Biochemist: This site on bacterial glucose 1-dehydrogenase mixes greasy side chains with hydroxyls and charges. How does a 63-residue minibinder cover it without leaving polar groups stranded?

The target is: MRLSNKVAIITGAGAGIGRATALRFAEEGASLLLTDINDAEIQSAAAEAAALGAPVATVTGDISDEAIARKISETALAHFGKIDILVNNAANFTTASVEDATVEQWRKVLDINVIGTALVAKHAIPSLKASGKGAIVNVSSTSAIMAQHNFATYNTSKGAILSMTICTALDLAPFNVRVNSICPGCVYTSATEREWTRMGLTKEEWTALAAEEHMLKRVGEAREIANAILFFASDEASFITGAHLMVDGGRVAK

The starting binder is: LTPEEIRRFKEVRYMFQASREGAQVEASEEDKVEFSDEYVAMLRQMASALRNGDEAFRQAVFG

Predicted complex (target, then binder):
């Protein structure tokens, strides 16, 4: 088991990539602090991870609230006595061009994706330093280094995560805490399923369109992203810090 | 396809790709954008062309 005796915090763990990561970490022997803004989803994710044998605790709340960011670490410490891994996956999807974006849209996306990520890390860092083999994995996106029409707000926030990764890796290296990013491409989630359903497209029609943009000519599964997160979080990645990895079926390089 | 038709399909392609890149996190209610009948019809046309192996279409719109 690749995460035996490890305690991991996973934000945005109620659905999608975060939930797949929680289940993948449970399979590998981790104890989990799962957090999400949606209580019903996080309790469901926690039950599923517990069924795989993981010790699990939850915190429901918005990571842009520093009291919640602090509670996440305090709860993990209260239940498990340490923190070895932080997976920053929670994000808000607010999109607008520079010309059209309101200050409110900017603040919403930056408050969650950038400030919330930083606040969760801030309060976990003392424990990550104490681990002796701490790891942070930040979920960014191909949007951090690609452009899409009307996506300046979201893409700026994901680019900021790459910069934060490098700076935090430098600052924490003396304590053997590694800090890396994962940049997912297009992935099957409940969000993409709601999208094709709203459009009236079949899964096959939607998949044909999405897959074409990738060298591998398919959409990724959430578990495939979770596998990359697991690698960066594990001691197998002991010489990897300050890096970002495209987990995108070749989308960016195409 | 005419050059104008190719440009229109490329616009629809870019709009479609933009909506997919962000779908990695929690479901949110704030995305209430209605999809026009023309946009959806063009997406179906593109999907059909790709699934049927229409290489000329693929090169013109996706190449």
């Amino acid at each position: 088991m690749r995460l035996s005796n490890k305690v991991a915090i996973i934000t945005g763990a109620g659905a999608g990539i975060g939930r797949a990561t929680a289940l993948r970490f449970a399979e590998e022997g981790a104890s989990l602090l799962l957090t999400d803004i949606n209580d019903a989803e996080i309790q469901s994710a926690a039950a599923e991870a517990a069924a795989l044998g993981a010790p699990v605790a939850t915190v429901t709340g918005d990571i842009s609230d520093e009291a919640i960011a602090r509670k996440i670490s305090e709860t993990a410490l209260a239940h498990f006595g340490k923190i070895d891994i932080l997976v920053n996956n929670a994000a808000n999807f607010t999109t607008a061009s520079v010309e059209d974006a309101t200050v409110e849209q900017w603040r919403k996306v930056l408050d969650i994706n950038v400030i919330g990520t930083a606040l969760v890390a801030k309060h976990a860092i003392p424990s990550l330093k104490a681990s002796g083999k701490g790891a942070i994995v930040n979920v960014s996106s191909t949007s951090a280094i690609m452009a899409q029409h009307n996506f300046a707000t979201y893409n700026t926030s994901k680019g900021a995560i790459l910069s934060m990764t490098i700076c935090t890796a430098l600052d924490l290296a003396p304590f053997n805490v590694r800090v890396n990013s994962i940049c997912p491409g297009c992935v099957y989630t409940s969000a993409t399923e709601r999208e094709w359903t709203r459009m009236g497209l079949t899964k096959e029609e939607w998949t044909a369109l999405a897959a074409e943009e990738h060298m591998l000519k398919r959409v990724g599964e959430a578990r495939e992203i979770a596998n990359a997160i697991l690698f960066f979080a594990s001691d197998e990645a002991s010489f990897i810090t300050g890096a970002h990895l495209m987990v995108d079926g070749g989308r960016v390089a195409k | 396809l005419t050059p104008e038709e190719i440009r229109r399909f490329k616009e629809v392609r870019y709009m479609f790709q933009a909506s997919r890149e962000g779908a990695q996190v929690e479901a949110s209610e704030e995305d209430k954008v209605e999809f026009s009948d023309e946009y959806v019809a063009m997406l179906r046309q593109m999907a059909s062309a790709l699934r049927n192996g229409d290489e000329a279409f693929r090169q013109a719109v996706f190449g």

Structural biologist: Every structure and outcome here is a computer prediction, not a measurement. Mutations are in the binder, and residues numbered above 63 are the target's.

Biochemist: After Y14R, does the binder attach better?

Structural biologist: No, it is predicted to attach less well. Y14, in helix 1, has no steady contact, and arginine only grazes target H149. The binder shifts, however, and R20 replaces R13 in pairing with target E213. The starting design remains the current lead.

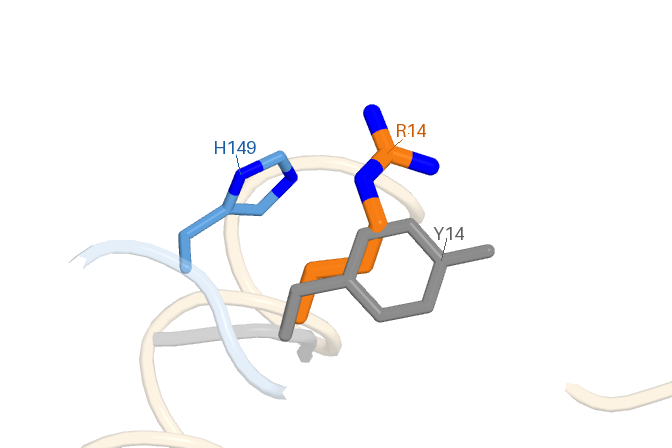
Y14R beside target H149, with the old side chain gray, the new one orange and the target blue. Here and below, any dashes link polar atoms that lie close in one sampled model; only those that persist from model to model count as bonds in the text.

Biochemist: Does R13L+S19Y+F35N push affinity up or down?

Structural biologist: Down, in the prediction, with no reliable placement of the binder. The candidate removes R13's salt bridge to E213 and the F35 ring lying against R198 and M199, while enlarging S19. Any of these could be responsible.

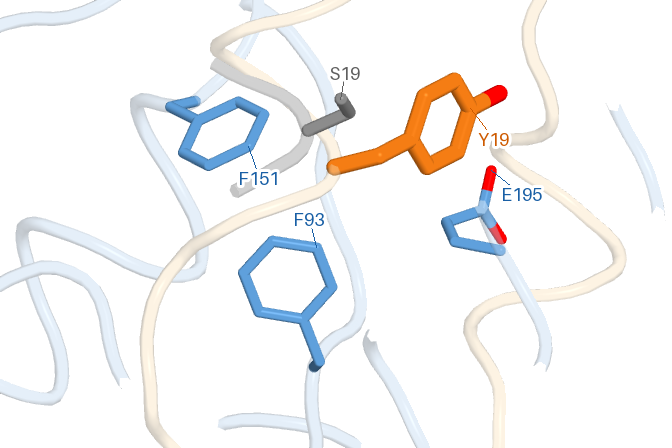
S19Y with target F93, F151 and E195.

Biochemist: Would Q17R+R20M make binding worse or better?

Structural biologist: Better, as modelled, making this the current lead. In helix 1, Q17 has no steady partner, whereas R17 pairs with target E213. Position 20 gives up its E195 salt bridge, and methionine rests against C186, A210 and E213. The binder also shifts, bringing E21 to S143 and F151, so the credit can't be divided.

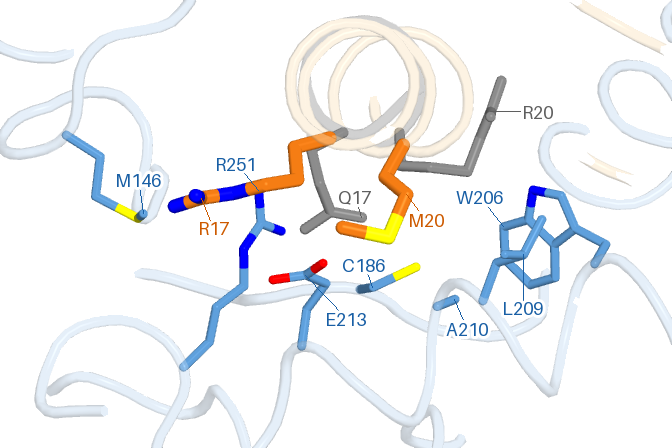
Q17R+R20M with target C186, A210, E213 and R251.

Biochemist: Is V25H likely to make the binder stickier?

Structural biologist: No, predicted binding is about the same. This loop valine touches target A91, N92, F93 and Y154. Histidine keeps the aromatic neighbors and hydrogen-bonds to Y154, perhaps an even trade. The current lead stays.

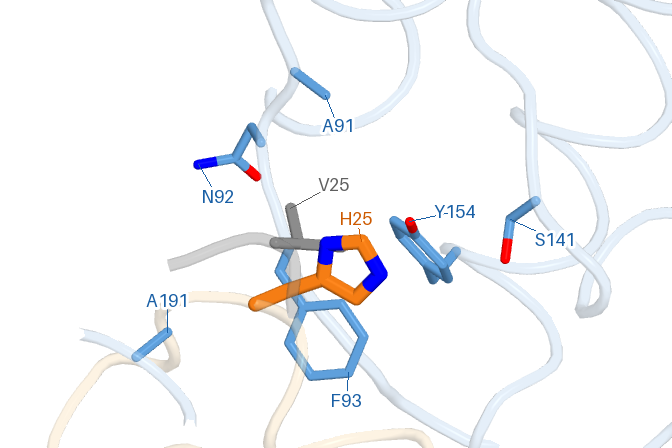
V25H with target A91, N92, F93 and Y154.

Biochemist: Does R13L+V33A+R51Y improve attachment?

Structural biologist: No, modelled attachment weakens. Leucine cannot keep R13's salt bridge to E213, and tyrosine loses R51's helix 2 contacts with E204 and A208. Either loss may matter. Position 33 still bonds to R198 through its backbone.

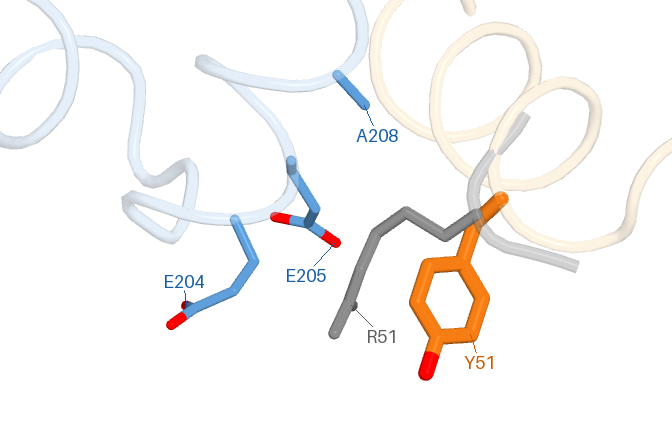
R51Y with target E204, E205 and A208.

Biochemist: Which way does E21H move affinity?

Structural biologist: Predicted affinity goes down. E21, in helix 1, hydrogen-bonds to target S141, S143 and Y154, while histidine merely lies against F93 and F151. A carboxylate can accept several hydrogen bonds at once, which probably suits these clustered hydroxyls.

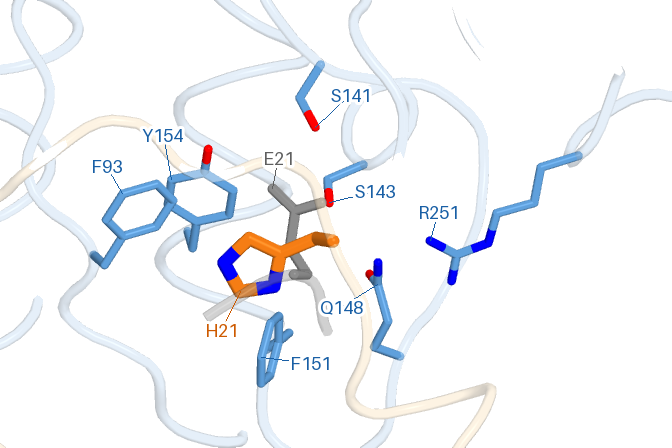
E21H with target F93, S141, S143, F151 and Y154.

Biochemist: Would E21S+R51N bind worse or better?

Structural biologist: Worse, by prediction. Serine keeps contact with F151 but seems too short to reach glutamate's hydrogen-bond partners, and N51 only brushes E204 and A208. Both mutations thin the interface.

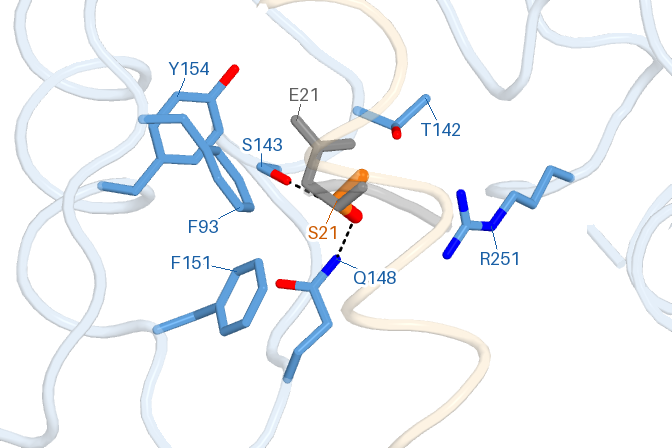
E21S with target S143, F151 and Y154.

Biochemist: Should F16M+F35S give a stickier binder?

Structural biologist: No, it is expected to be far less sticky. F16, in helix 1, nestles among target M199, W206, L209 and A210, and methionine retains only L209. In the loop, S35 trades packing against R198 and M199 for a hydrogen bond to R198. The combined loss of nonpolar contact is a plausible cause.

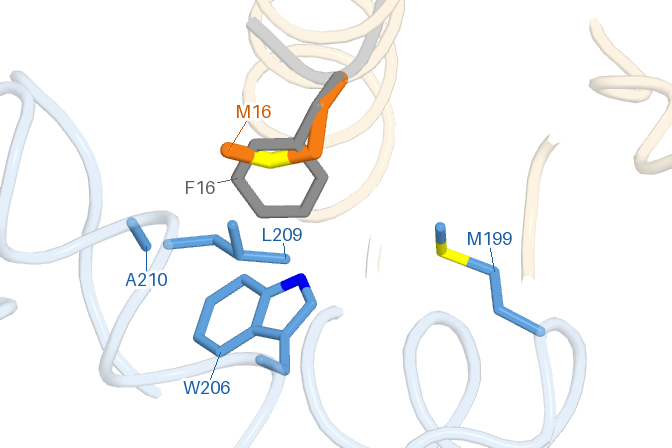
F16M with target M199, W206, L209 and A210.

Biochemist: With Y14R+V25H+R51M, does the binder attach better?

Structural biologist: Yes, far better in the prediction, and it becomes the current lead. R14 grazes H149, H25 adds its bond to Y154, and M51 covers E204 and A208 as arginine did. Elsewhere, binder A23 gains a backbone hydrogen bond with T192, and D31 settles against F93 and T94.

Alone, Y14R hurts the starting design and V25H is neutral, but no candidate isolates R51M. The gain belongs to the combination, and the contacts don't readily explain its size.

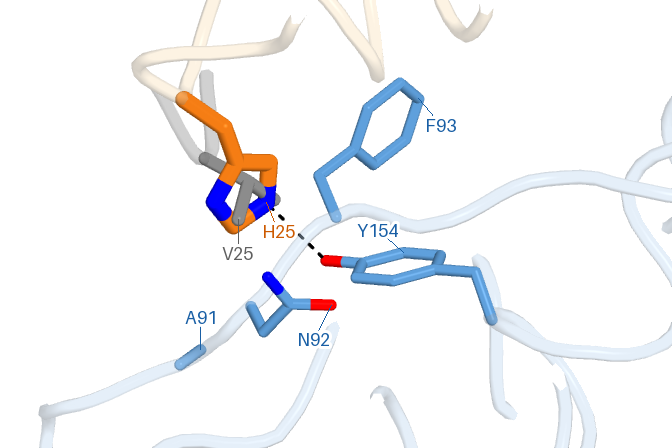
V25H with target A91, N92, F93 and Y154.

Biochemist: Does A23T+D31T+K32Q raise or lower affinity?

Structural biologist: It lowers computed affinity sharply. Position 23 swaps its backbone bond with T192 for one with T189. In the loop, T31 keeps T94 but loses F93 and the bonds to T95, while Q32 replaces a like-charge encounter with R198 by a hydrogen bond. Binder E21 also loses S141 and Y154, so the disruption may outweigh any relief of repulsion.

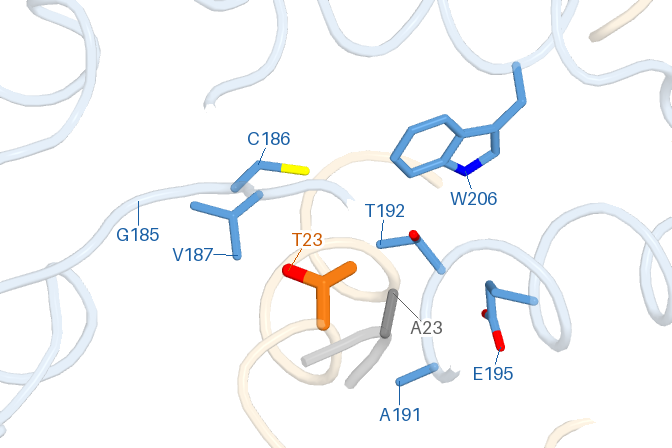
A23T with target C186, T192 and E195.

Biochemist: Would E21Q+A47R+L50K leave binding worse or better?

Structural biologist: Far worse, as predicted, and no trustworthy bound arrangement emerges. E21 loses its charge beside the hydroxyls, while A47 and L50, both against target L209, become long and positive. Burying those charges could be costly, but the effects can't be separated.

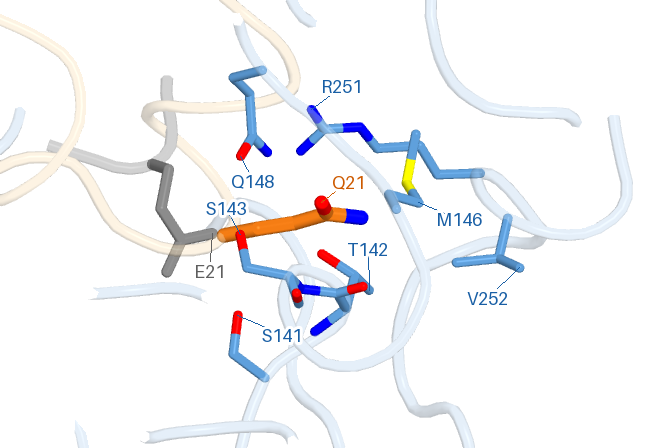
E21Q, laid onto the earlier design's pose, with target S141, T142, S143 and R251.

Biochemist: Is F16M alone likely to make it stickier?

Structural biologist: No, less sticky, according to the model. Methionine holds W206 and L209 but loses M199 and A210, and binder A23 loses its backbone bond to T192. The broad phenyl ring seems to fill this nonpolar patch better than a flexible chain.

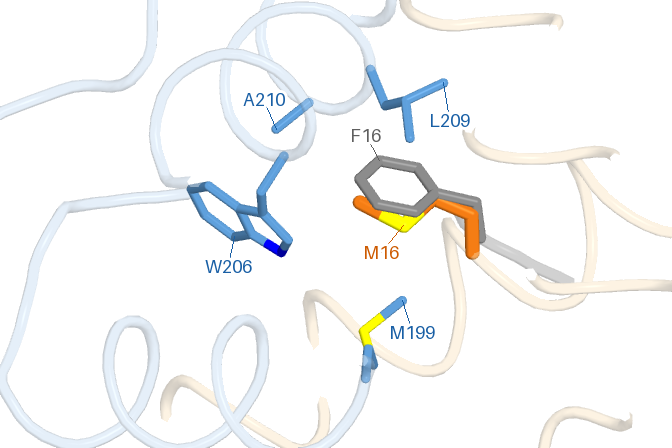
F16M with target M199, W206, L209 and A210.

Biochemist: Does the binder attach better after R44H?

Structural biologist: No, predicted attachment is far weaker. From helix 2, R44 forms a salt bridge with target E205 and a hydrogen bond to the G200 backbone. Histidine touches L201 and hydrogen-bonds to E205, but being shorter and mostly neutral, it apparently cannot do arginine's double job.

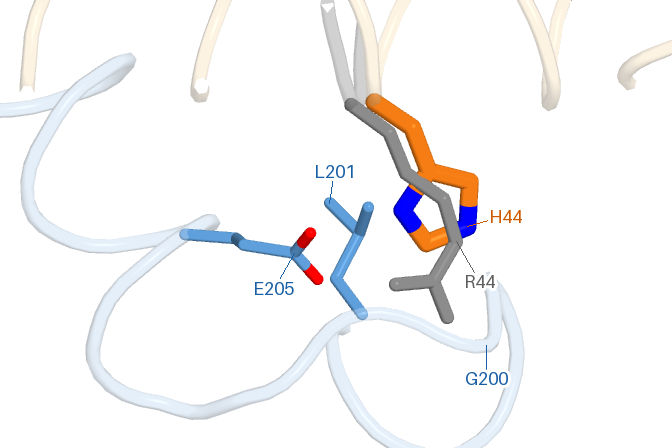
R44H with target G200, L201 and E205.

Biochemist: Does E34Q send affinity up or down?

Structural biologist: Up, as computed, so this candidate becomes the current lead. The loop glutamate has a salt bridge with target R198, which glutamine scarcely touches. The contacts don't explain the improvement.

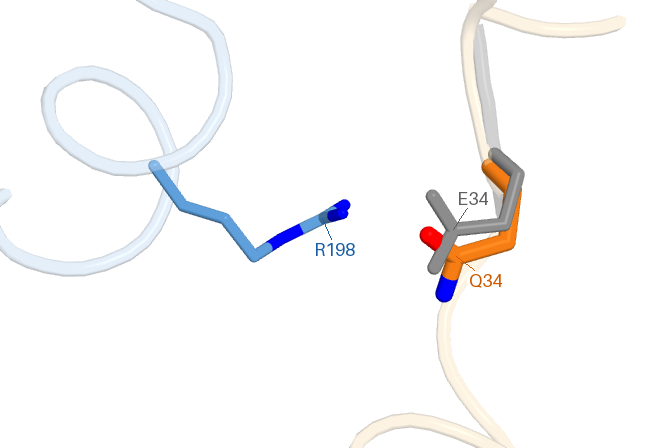
E34Q with target R198.

Biochemist: Would H25G+M51R make a worse or better binder?

Structural biologist: A far worse one, in the prediction. Glycine gives up the Y154 hydrogen bond and most contact with F93, and binder E21 loses its own bond to Y154. R51 touches the same residues as methionine. That points toward the missing ring or a looser loop, though M51R may contribute.

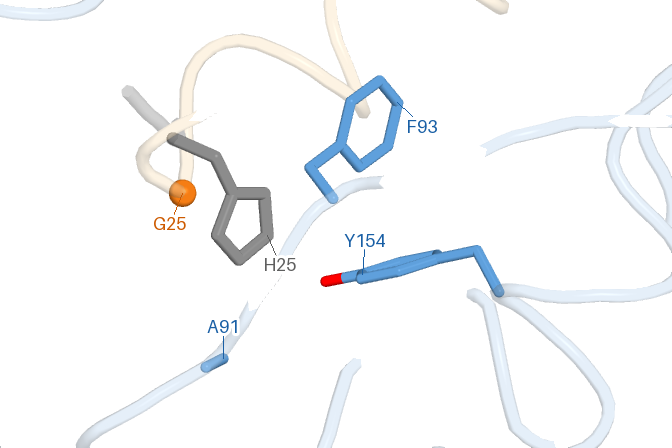
H25G with target A91, F93 and Y154.

Biochemist: Which design is best overall?

Structural biologist: The one carrying Y14R+Q17R+R20M+V25H+E34Q+R51M, predicted to bind far better than the start. Its sequence is: LTPEEIRRFKEVRRMFRASMEGAQHEASEEDKVQFSDEYVAMLRQMASALMNGDEAFRQAVFG

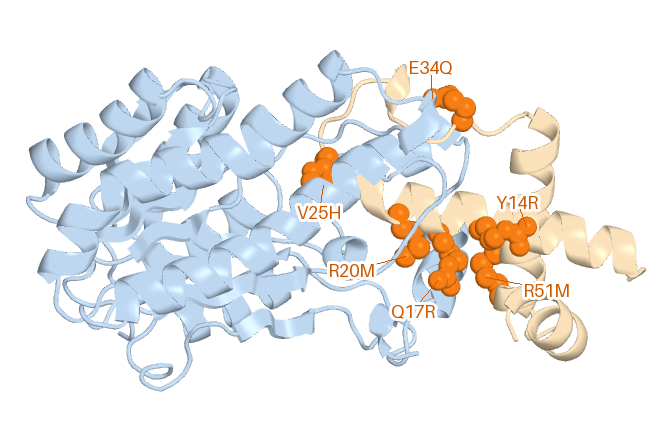
The whole final complex, with the target pale blue, the binder pale orange and side chains that differ from the start as orange spheres.

Biochemist: So what does this target want from a binder?

Structural biologist: The predictions most clearly favor a phenyl ring at binder position 16 for the patch around W206, a carboxylate at 21 for the hydroxyls, and arginine at 44 to span G200 and E205. They also prefer glutamine to glutamate at 34.

Combined mutations give softer support to arginines at 13 and 17 beside E213, methionines at 20 and 51, histidine at 25, the backbone bonds of A23 and D31, and nonpolar side chains at 35, 47 and 50. The predictions argue against removing the rings at 16, 25 and 35, shortening the polar anchors, or placing charges against target L209.